Target, probable inosine/xanthosine triphosphatase from Methanobacteriales (possibly one domain of it): MRVKVGSQNPVKIKAAKNVLEKIYKKVEVKGVKVDPGVPDQPIGLEQTIKGAINRAQRAYKDCDLSIGIESGLLEAPHTLTGYIDLQWCATYNGKTTTLGVSAGFEYPPKVIKKVLEEGKEVGDIMDKITGIKNLGEKTGAIAVLTRGLLDRTENTEQCILMAMIPYLNPKLYKLR

Starting nanobody, numbered sequentially from its first residue: EVQLVESGGGLVQAGGSLRLSCVASGITYPLYFMAWYRQPPGNERDWVATIVGDDTGYADSVKGRFTVSRDNAKNTLYLQMNSLEPEDTATYYCWDFYEEIWGQGTLVTVSS

Predicted complex (target, then binder):
């Protein structure tokens, strides 16, 4: 089974391989660079989900399945900061799109403030805080904030697996 | 109460090596995100090295010469300093991200 991921981020590629190898016997996963067609720091479901769908569709070439993953901030009442970070995964098989989402979390208030007031993306803020370049291609902010209890690869696997649920149950979800 | 205590500083000739230690006490979680800073005489504290889990980062001035590491069984952060230069003369501090605390520092003097 040939799979394209609409990103060259090694965490997203590794997460896709880890999940899909549990479902299919032979899996080849390749990352491709695509334009998500949304802001660098998506805010709200529309921007975030559109980015994930665009990445999947624009990566669909010479493959059986494509995957797009986009993180964004969702406004959420009764939170400390007003925002939950979520990773959305879209799959595309040439006809049908399916979606899934990871567990979500709040960034520290100082991080959210910089996003809203300075227009910075959370990844750049976390790189500056840690002094580690491209942290989002490594253990990620979630590992920092959980003290290593969960890393970005594991969180990304969640949204991919959730998006794959209809493929595990094609009759229940009426996938042909 | 969380406390950080640095040790291993001293006088060393240029080209020499030192290993600094920072022992953390009162920690209820494993060491995950910690850093080394240094304050040259009469100057501000400068970032030297960071460790976050298995990931490390270094200031350009120390890359290839210094190595940060951690031993969670001993609650200890290390800084291996090789090929020391007089410009490395400073008080070295460890810093814990989560508690936002500093150690008292250990003086490193590198002579010509």
């Amino acid at each position: 089974m040939r799979v394209k991921v609409g990103s060259q981020n090694p965490v997203k590629i590794k997460a896709a391989k880890n999940v899909l190898e549990k479902i299919y016997k032979k899996v080849e996963v390749k990352g491709v660079k695509v334009d998500p067609g949304v802001p660098d720091q998506p805010i709200g479901l529309e921007q975030t989900i559109k980015g994930a769908i665009n990445r999947a569709q624009r990566a669909y070439k010479d493959c059986d399945l494509s995957i797009g993953i986009e993180s964004g901030l969702l406004e959420a009442p009764h939170t400390l900061t007003g925002y939950i970070d979520l990773q959305w995964c879209a799959t595309y098989n040439g006809k049908t799109t399916t979606l899934g989402v990871s567990a979500g979390f709040e960034y520290p208030p100082k991080v959210i403030k910089k996003v809203l007031e300075e227009g910075k993306e959370v990844g750049d803020i976390m790189d500056k805080i840690t002094g580690i370049k491209n942290l989002g291609e490594k253990t990620g902010a979630i590992a920092v904030l959980t003290r290593g209890l969960l890393d970005r690869t594991e969180n990304t696997e969640q949204c991919i697996l959730m998006a794959m649920i209809p493929y595990l149950n094609p009759k229940l979800y009426k996938l042909r | 109460e969380v406390q950080l205590v640095e040790s291993g500083g001293g006088l060393v000739q240029a080209g020499g090596s030192l290993r600094l230690s920072c022992v953390a006490s009162g920690i209820t979680y494993p060491l995950y995100f910690m850093a080394w800073y240094r304050q040259p005489p009469g100057n501000e504290r400068d970032w030297v090295a960071t460790i976050v889990g298995d990931d490390t980062g270094y200031a350009d001035s120390v890359k290839g010469r210094f190595t940060v590491s951690r031993d969670n069984a001993k609650n200890t952060l290390y800084l291996q300093m090789n090929s020391l230069e007089p410009e490395d003369t400073a008080t070295y501090y460890c810093w814990d991200f989560y508690e936002e605390i500093w150690g008292q520092g250990t003086l490193v003097t590198v002579s010509s």

Every structure and every binding effect described here was computed by models; none was measured, so none should be read as an experimental finding.

## Round 1: Y98N

The first mutation replaced a tyrosine in the nanobody's CDR3 with asparagine. Y98N was predicted to be beneficial, and it became the running best. Position 98 itself kept the same partners: both side chains hydrogen-bonded to the backbone of target V144 and touched target R147. The differences lay elsewhere, because the whole pose shifted. Binder E99 gained a salt bridge with R147, while T50 lost its hydrogen bond to the backbone of T130 and W47 lost its contact with G131. The new charge pairing may account for part of the gain, though the shift makes any single cause uncertain.

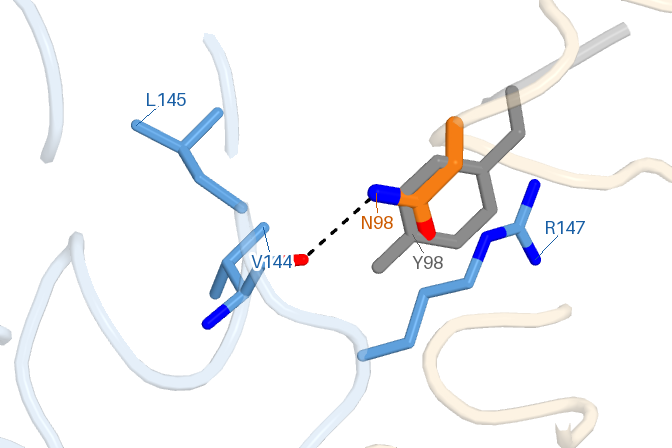
Close-up of Y98N, with the old side chain in gray, the new one in orange and target residues V144, L145 and R147 in blue. Each close-up shows one of several predicted models, with close polar atoms joined by dashes; only those that persist from model to model count as bonds in the text.

## Round 2: D55L

Next, an aspartate in CDR2 became leucine. D55L was predicted to be deleterious, so the running best stayed as it was. In that design D55 had no steady contact with the target. L55 did find one, along the side chain of target K138, but binder F33 lost its contact with I132. One plausible reading is that an oily leucine gained little from a lysine as its only partner, while a hydrophobic contact nearby was given up.

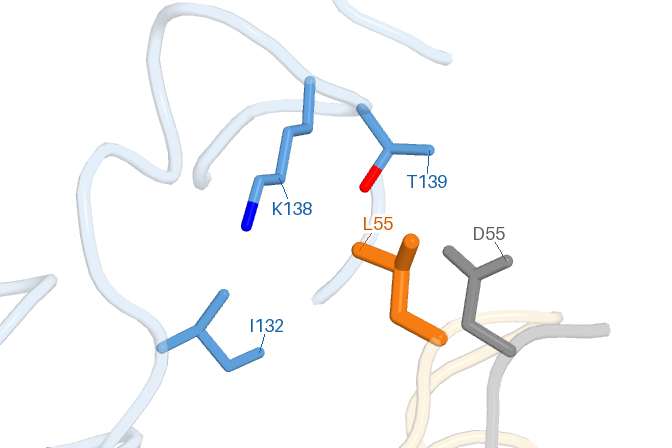
Close-up of D55L, shown with target residues I132, K138 and T139.

## Round 3: Y32F

Here a CDR1 tyrosine lost its hydroxyl and became phenylalanine. The change was predicted to be neutral and was not carried forward. Y32 had rested on target residues A143, V144, R147 and G148, and F32 kept all four while adding T139. Since the ring's surroundings hardly changed, the likely inference is that the hydroxyl contributed little in this pose.

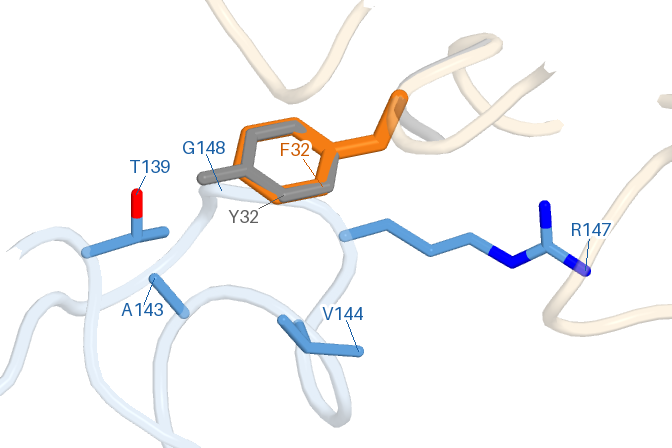
Close-up of Y32F, shown with target residues T139, A143, V144, R147 and G148.

## Round 4: T50S

This mutation trimmed a CDR2 threonine to serine, removing one methyl group and keeping the hydroxyl. T50S was predicted to be beneficial and joined Y98N in the running best. T50 had been left without a steady contact, whereas S50 hydrogen-bonded to the backbone of target T130. Neighbors changed too: W47 touched G131 again, V52 reached T130, and F33 exchanged I132 for I129. The smaller side chain may simply have fitted more easily beside T130 with its polar group still available.

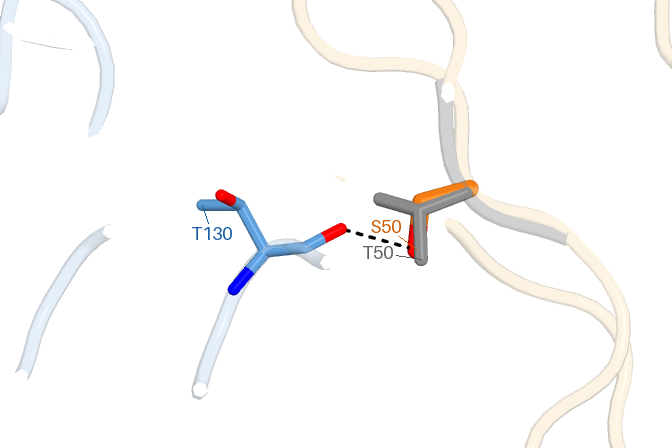
Close-up of T50S, with the old binder laid onto the new pose and target residue T130 shown.

## Round 5: F33Y

F33, in CDR1, was given a hydroxyl by mutation to tyrosine. The prediction was deleterious, and the running best did not change. F33 had sat among I129, T130 and V144 of the target. Y33 formed a hydrogen bond to the backbone of T130 and touched I132, but it lost I129 and V144. Around it, S50 lost its own hydrogen bond to T130 and W47 lost G131. A polar group probably suits these largely hydrophobic surroundings poorly, and the bond it made came as another disappeared.

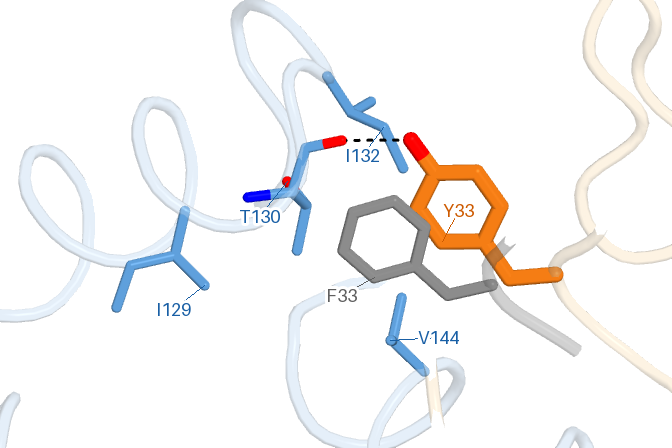
Close-up of F33Y, shown with target residues I129, T130, I132 and V144.

## Round 6: S50A

Serine 50 in CDR2 was next cut back to alanine, which has no hydroxyl. S50A was predicted to be deleterious and was set aside. The hydrogen bond from S50 to the backbone of target T130 vanished, and A50 had no steady contact to replace it. F33 also moved off I129 and V144 and onto I132, while W47 lost G131. The simplest inference is that the serine's polar group matters here, as alanine is similar in size but cannot form that bond.

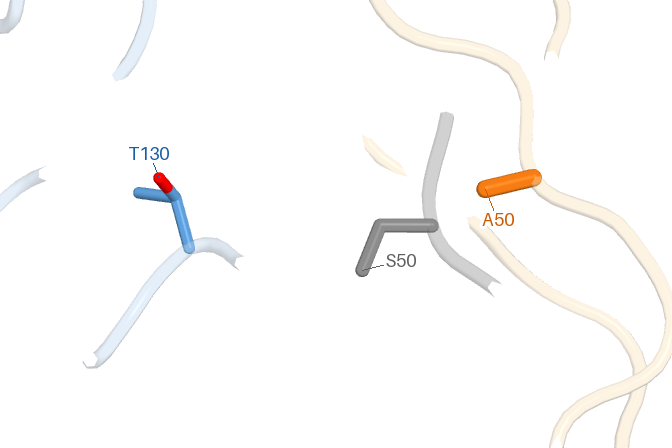
Close-up of S50A, shown with target residue T130.

## Round 7: V52Y

Valine 52, also in CDR2, was enlarged to tyrosine. This was predicted to be strongly deleterious, leaving the running best in place. V52 had touched target residues T130 and I132; Y52 kept only I132. F33 lost I129 and V144, and W47 lost G131. A new salt bridge between binder E100 and target K110 did not make up for this in the prediction. The likely problem is bulk, with a large ring replacing a compact hydrophobic side chain.

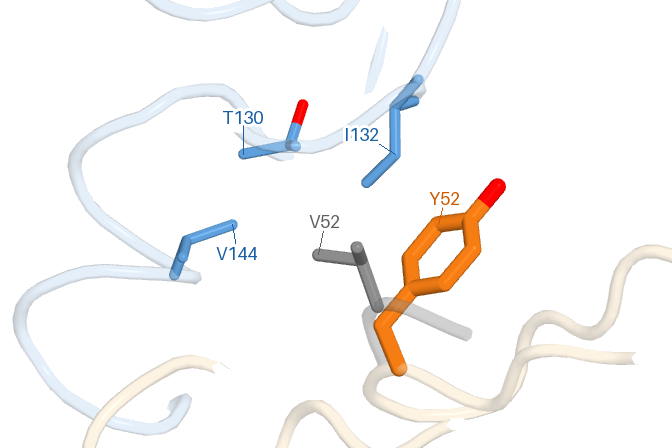
Close-up of V52Y, shown with target residues T130, I132 and V144.

## Round 8: S50P

Position 50 was tested again, this time with proline. S50P was predicted to be deleterious, and serine stayed. As with alanine, the hydrogen bond to the backbone of T130 was gone and the new residue had no steady contact with the target. V52 lost T130 and D55 lost K138, although E100 again paired with K110. Proline's side chain has no polar group, so the result fits the same inference as S50A.

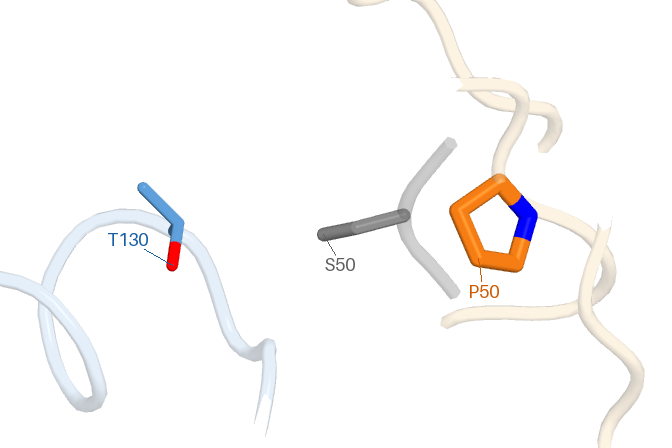
Close-up of S50P, shown with target residue T130.

## Round 9: Y29S

At the edge of CDR1, tyrosine 29 was reduced to serine. The effect was predicted to be neutral, and the running best kept its tyrosine. Both Y29 and the much smaller S29 touched target R147, and neighboring P30 gained a contact with the same arginine. With R147 still covered, the loss of an aromatic ring appears to have cost little.

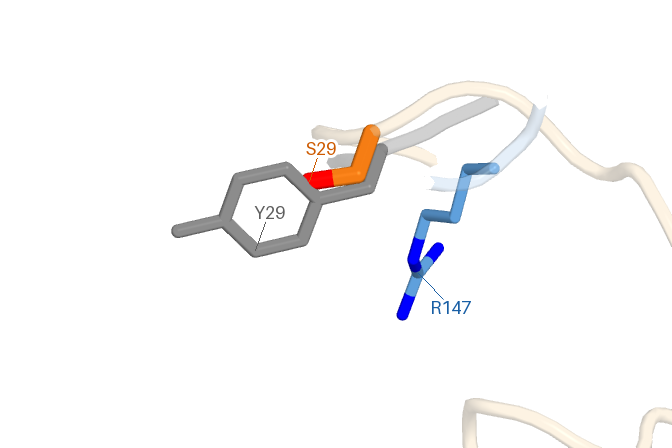
Close-up of Y29S, shown with target residue R147.

## Round 10: Y29W

The same tyrosine was then replaced by the larger tryptophan. Y29W, too, was predicted to be neutral and was not adopted. W29 touched R147 just as Y29 had, and no other contact changed. Together with the serine result, this suggests that side-chain size and aromaticity matter little at position 29.

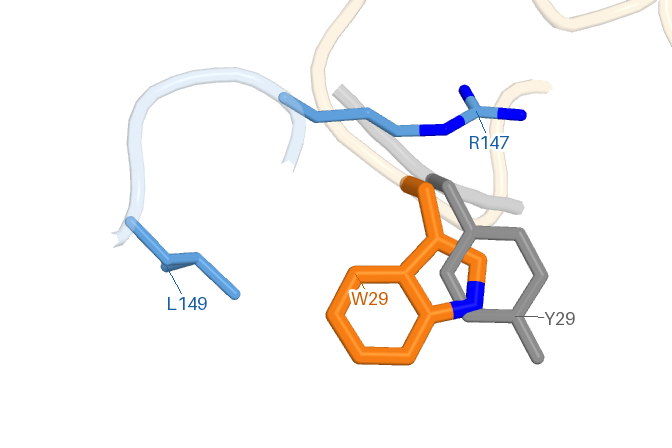
Close-up of Y29W, shown with target residues R147 and L149.

## Round 11: G57Y

Glycine 57, at the far end of CDR2, was given a large aromatic side chain. G57Y was predicted to be strongly deleterious and was dropped. G57 had made only marginal contact with target residues G131 and I132, and Y57 did no better against I132 and K138. Meanwhile the backbone hydrogen bond from P30 to R147 was lost, as were the contacts of F33 with I129 and W47 with G131. The added bulk probably disturbed the neighboring interface without earning a solid contact of its own.

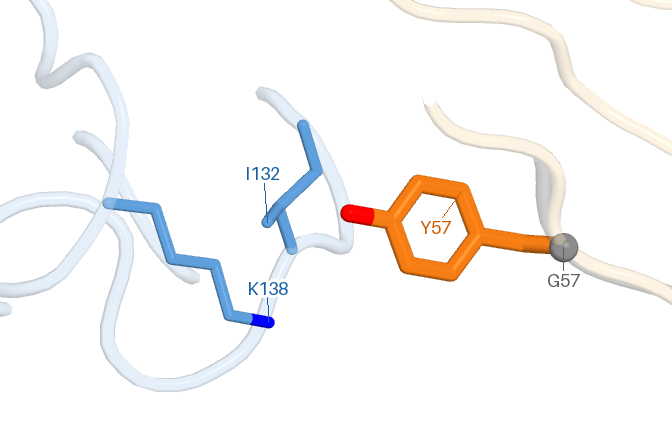
Close-up of G57Y, with the old binder laid onto the new pose and target residues I132 and K138 shown.

## Round 12: Y32M

Attention returned to CDR1, where tyrosine 32 became methionine, a flexible and non-aromatic side chain. Y32M was predicted to be neutral, so tyrosine remained. M32 held the same four target residues: A143, V144, R147 and G148. P30 lost its backbone hydrogen bond to R147, while V52 gained one from its own backbone to T139. Taken with Y32F, this suggests that position 32 needs a sizable side chain with hydrophobic surface, but not necessarily a ring or a hydroxyl.

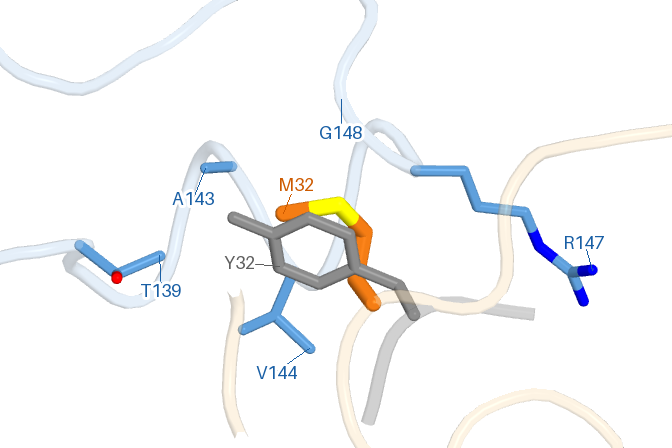
Close-up of Y32M, shown with target residues T139, A143, V144, R147 and G148.

## Round 13: N98W

Asparagine 98, in CDR3, was exchanged for tryptophan. The mutation was predicted to be strongly deleterious, and asparagine was kept. N98 had hydrogen-bonded to the backbone of target V144 and touched R147. W98 covered more of the target, reaching V144, L145 and R147, but lost that hydrogen bond. The salt bridge from E99 to R147 and the backbone hydrogen bond from P30 to R147 also disappeared. The extra hydrophobic contact probably could not repay the lost polar ones.

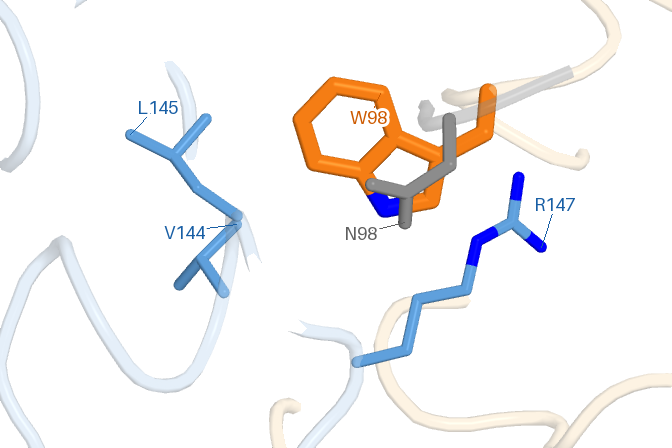
Close-up of N98W, shown with target residues V144, L145 and R147.

## Round 14: N98Q

A gentler change followed at the same position: glutamine, which has the same amide group on a longer side chain. N98Q was nevertheless predicted to be deleterious and was not kept. Q98 retained both the hydrogen bond to the backbone of V144 and the contact with R147, and D55 even gained a hydrogen bond to T139. These contacts do not explain the drop. The extra length may carry a cost that they do not show.

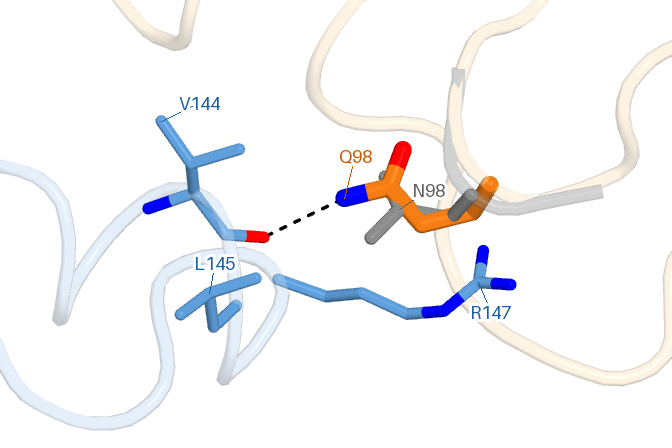
Close-up of N98Q, shown with target residues V144, L145 and R147.

## Round 15: F33W

Phenylalanine 33 in CDR1 was enlarged to tryptophan. F33W was predicted to be strongly deleterious, and the running best was unchanged. F33 had touched I129, T130 and V144, but with W33 the model could not settle on a reliable placement, so its contacts cannot be compared. The bigger ring system may be too large for this site.

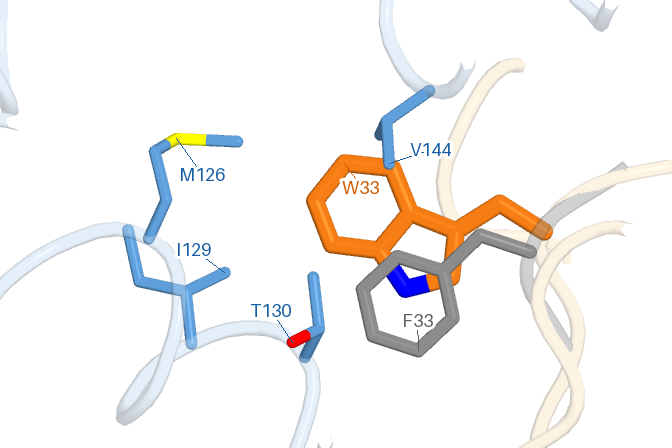
Close-up of F33W, shown with target residues M126, I129, T130 and V144.

## Round 16: D55Y

Position 55 in CDR2 came up again, with aspartate replaced by tyrosine. D55Y was predicted to be neutral and was not carried forward. In the running best, D55 touched target K138; Y55 kept that contact and added I132 and T139. The new contacts may have been offset by the loss of a negative charge close to a lysine.

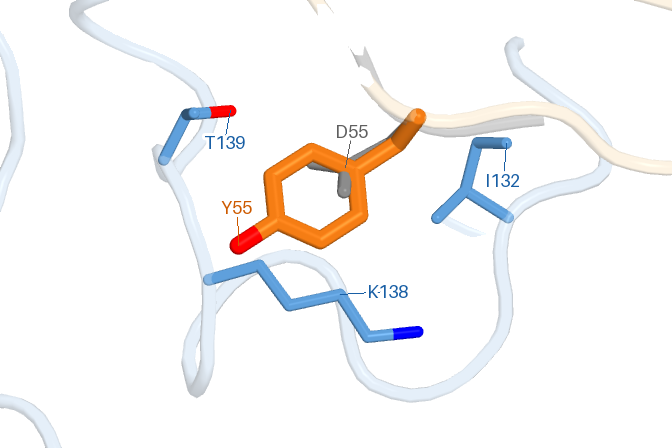
Close-up of D55Y, shown with target residues I132, K138 and T139.

## Round 17: G57A

Glycine 57 was tried with the smallest possible addition, a single methyl group. G57A was predicted to be deleterious, and glycine stayed. A57 made the same marginal contact with G131 and I132 as before. Y32 gained a hydrogen bond to T139, but W47 lost G131 and D55 lost K138. Like G57Y, this suggests there is little tolerance for any side chain here.

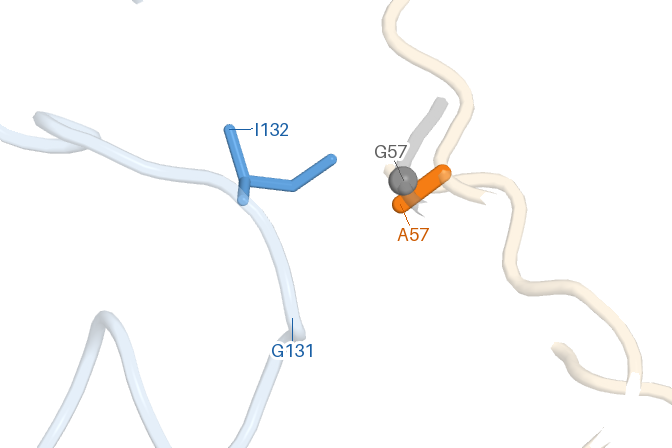
Close-up of G57A, shown with target residues G131 and I132.

## Round 18: D55L

The leucine of round 2 was tested once more, now in a design that carried S50 instead of T50. This time D55L was predicted to be beneficial, and it became the running best. D55 had touched only K138, whereas L55 touched both K138 and I132. In round 2 the leucine had reached K138 alone, so the added hydrophobic partner is a plausible reason for the different result.

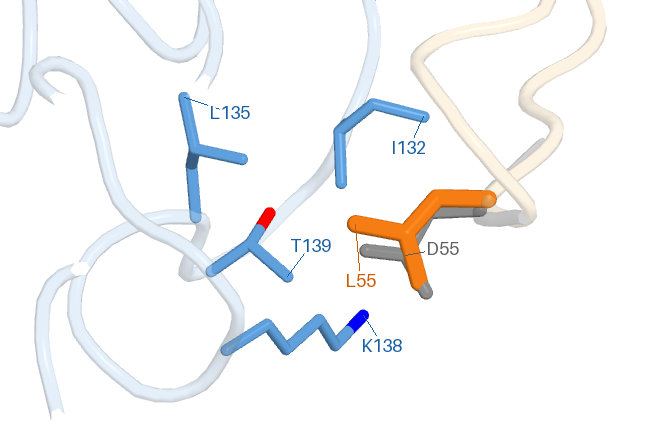
Close-up of D55L in the S50 background, shown with target residues I132, L135, K138 and T139.

## The final design

The overall best design carried Y98N/T50S/D55L and was predicted to be strongly beneficial relative to the starting nanobody.

Final nanobody: EVQLVESGGGLVQAGGSLRLSCVASGITYPLYFMAWYRQPPGNERDWVASIVGDLTGYADSVKGRFTVSRDNAKNTLYLQMNSLEPEDTATYYCWDFNEEIWGQGTLVTVSS

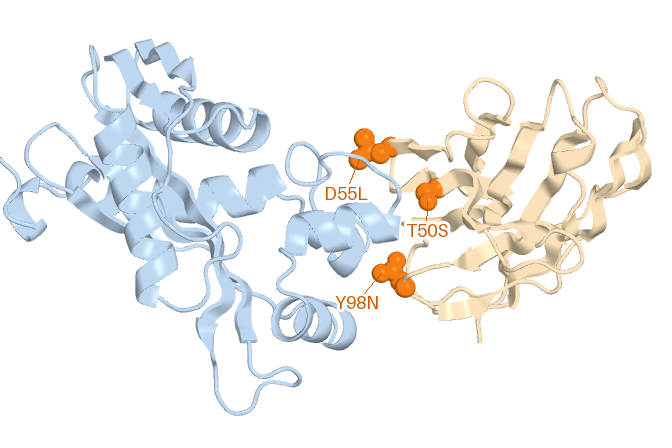
The whole final complex, with the target in pale blue, the binder in pale orange and the side chains that differ from the start as orange spheres.

## What this target wants from a binder

The predictions favor a hydrophobic center flanked by a few well-placed polar contacts. At position 33, phenylalanine against I129, T130 and V144 was preferred to both tyrosine and tryptophan. Position 52 favored compact valine over tyrosine. At position 50, a small side chain with a hydroxyl did best: serine bonded to the backbone of T130, while alanine and proline could not.

Position 98 favored asparagine over tyrosine, glutamine and tryptophan, which points to a short polar side chain near V144 and R147. E99 paired with R147 in the final design, but it was never mutated, so its own value remains untested. Position 55 favored leucine once serine was at position 50, and that preference should not be assumed in other backgrounds.

Positions 29 and 32 were more forgiving. Serine and tryptophan matched tyrosine at 29, and phenylalanine and methionine matched it at 32, so either position could be varied for other reasons. The predictions advise against adding any side chain at G57, enlarging F33 or V52, or removing the hydroxyl at position 50. They also caution against judging a mutation by contact alone: W98 touched more of the target and Q98 kept its predecessor's contacts, yet both were predicted to be worse than asparagine.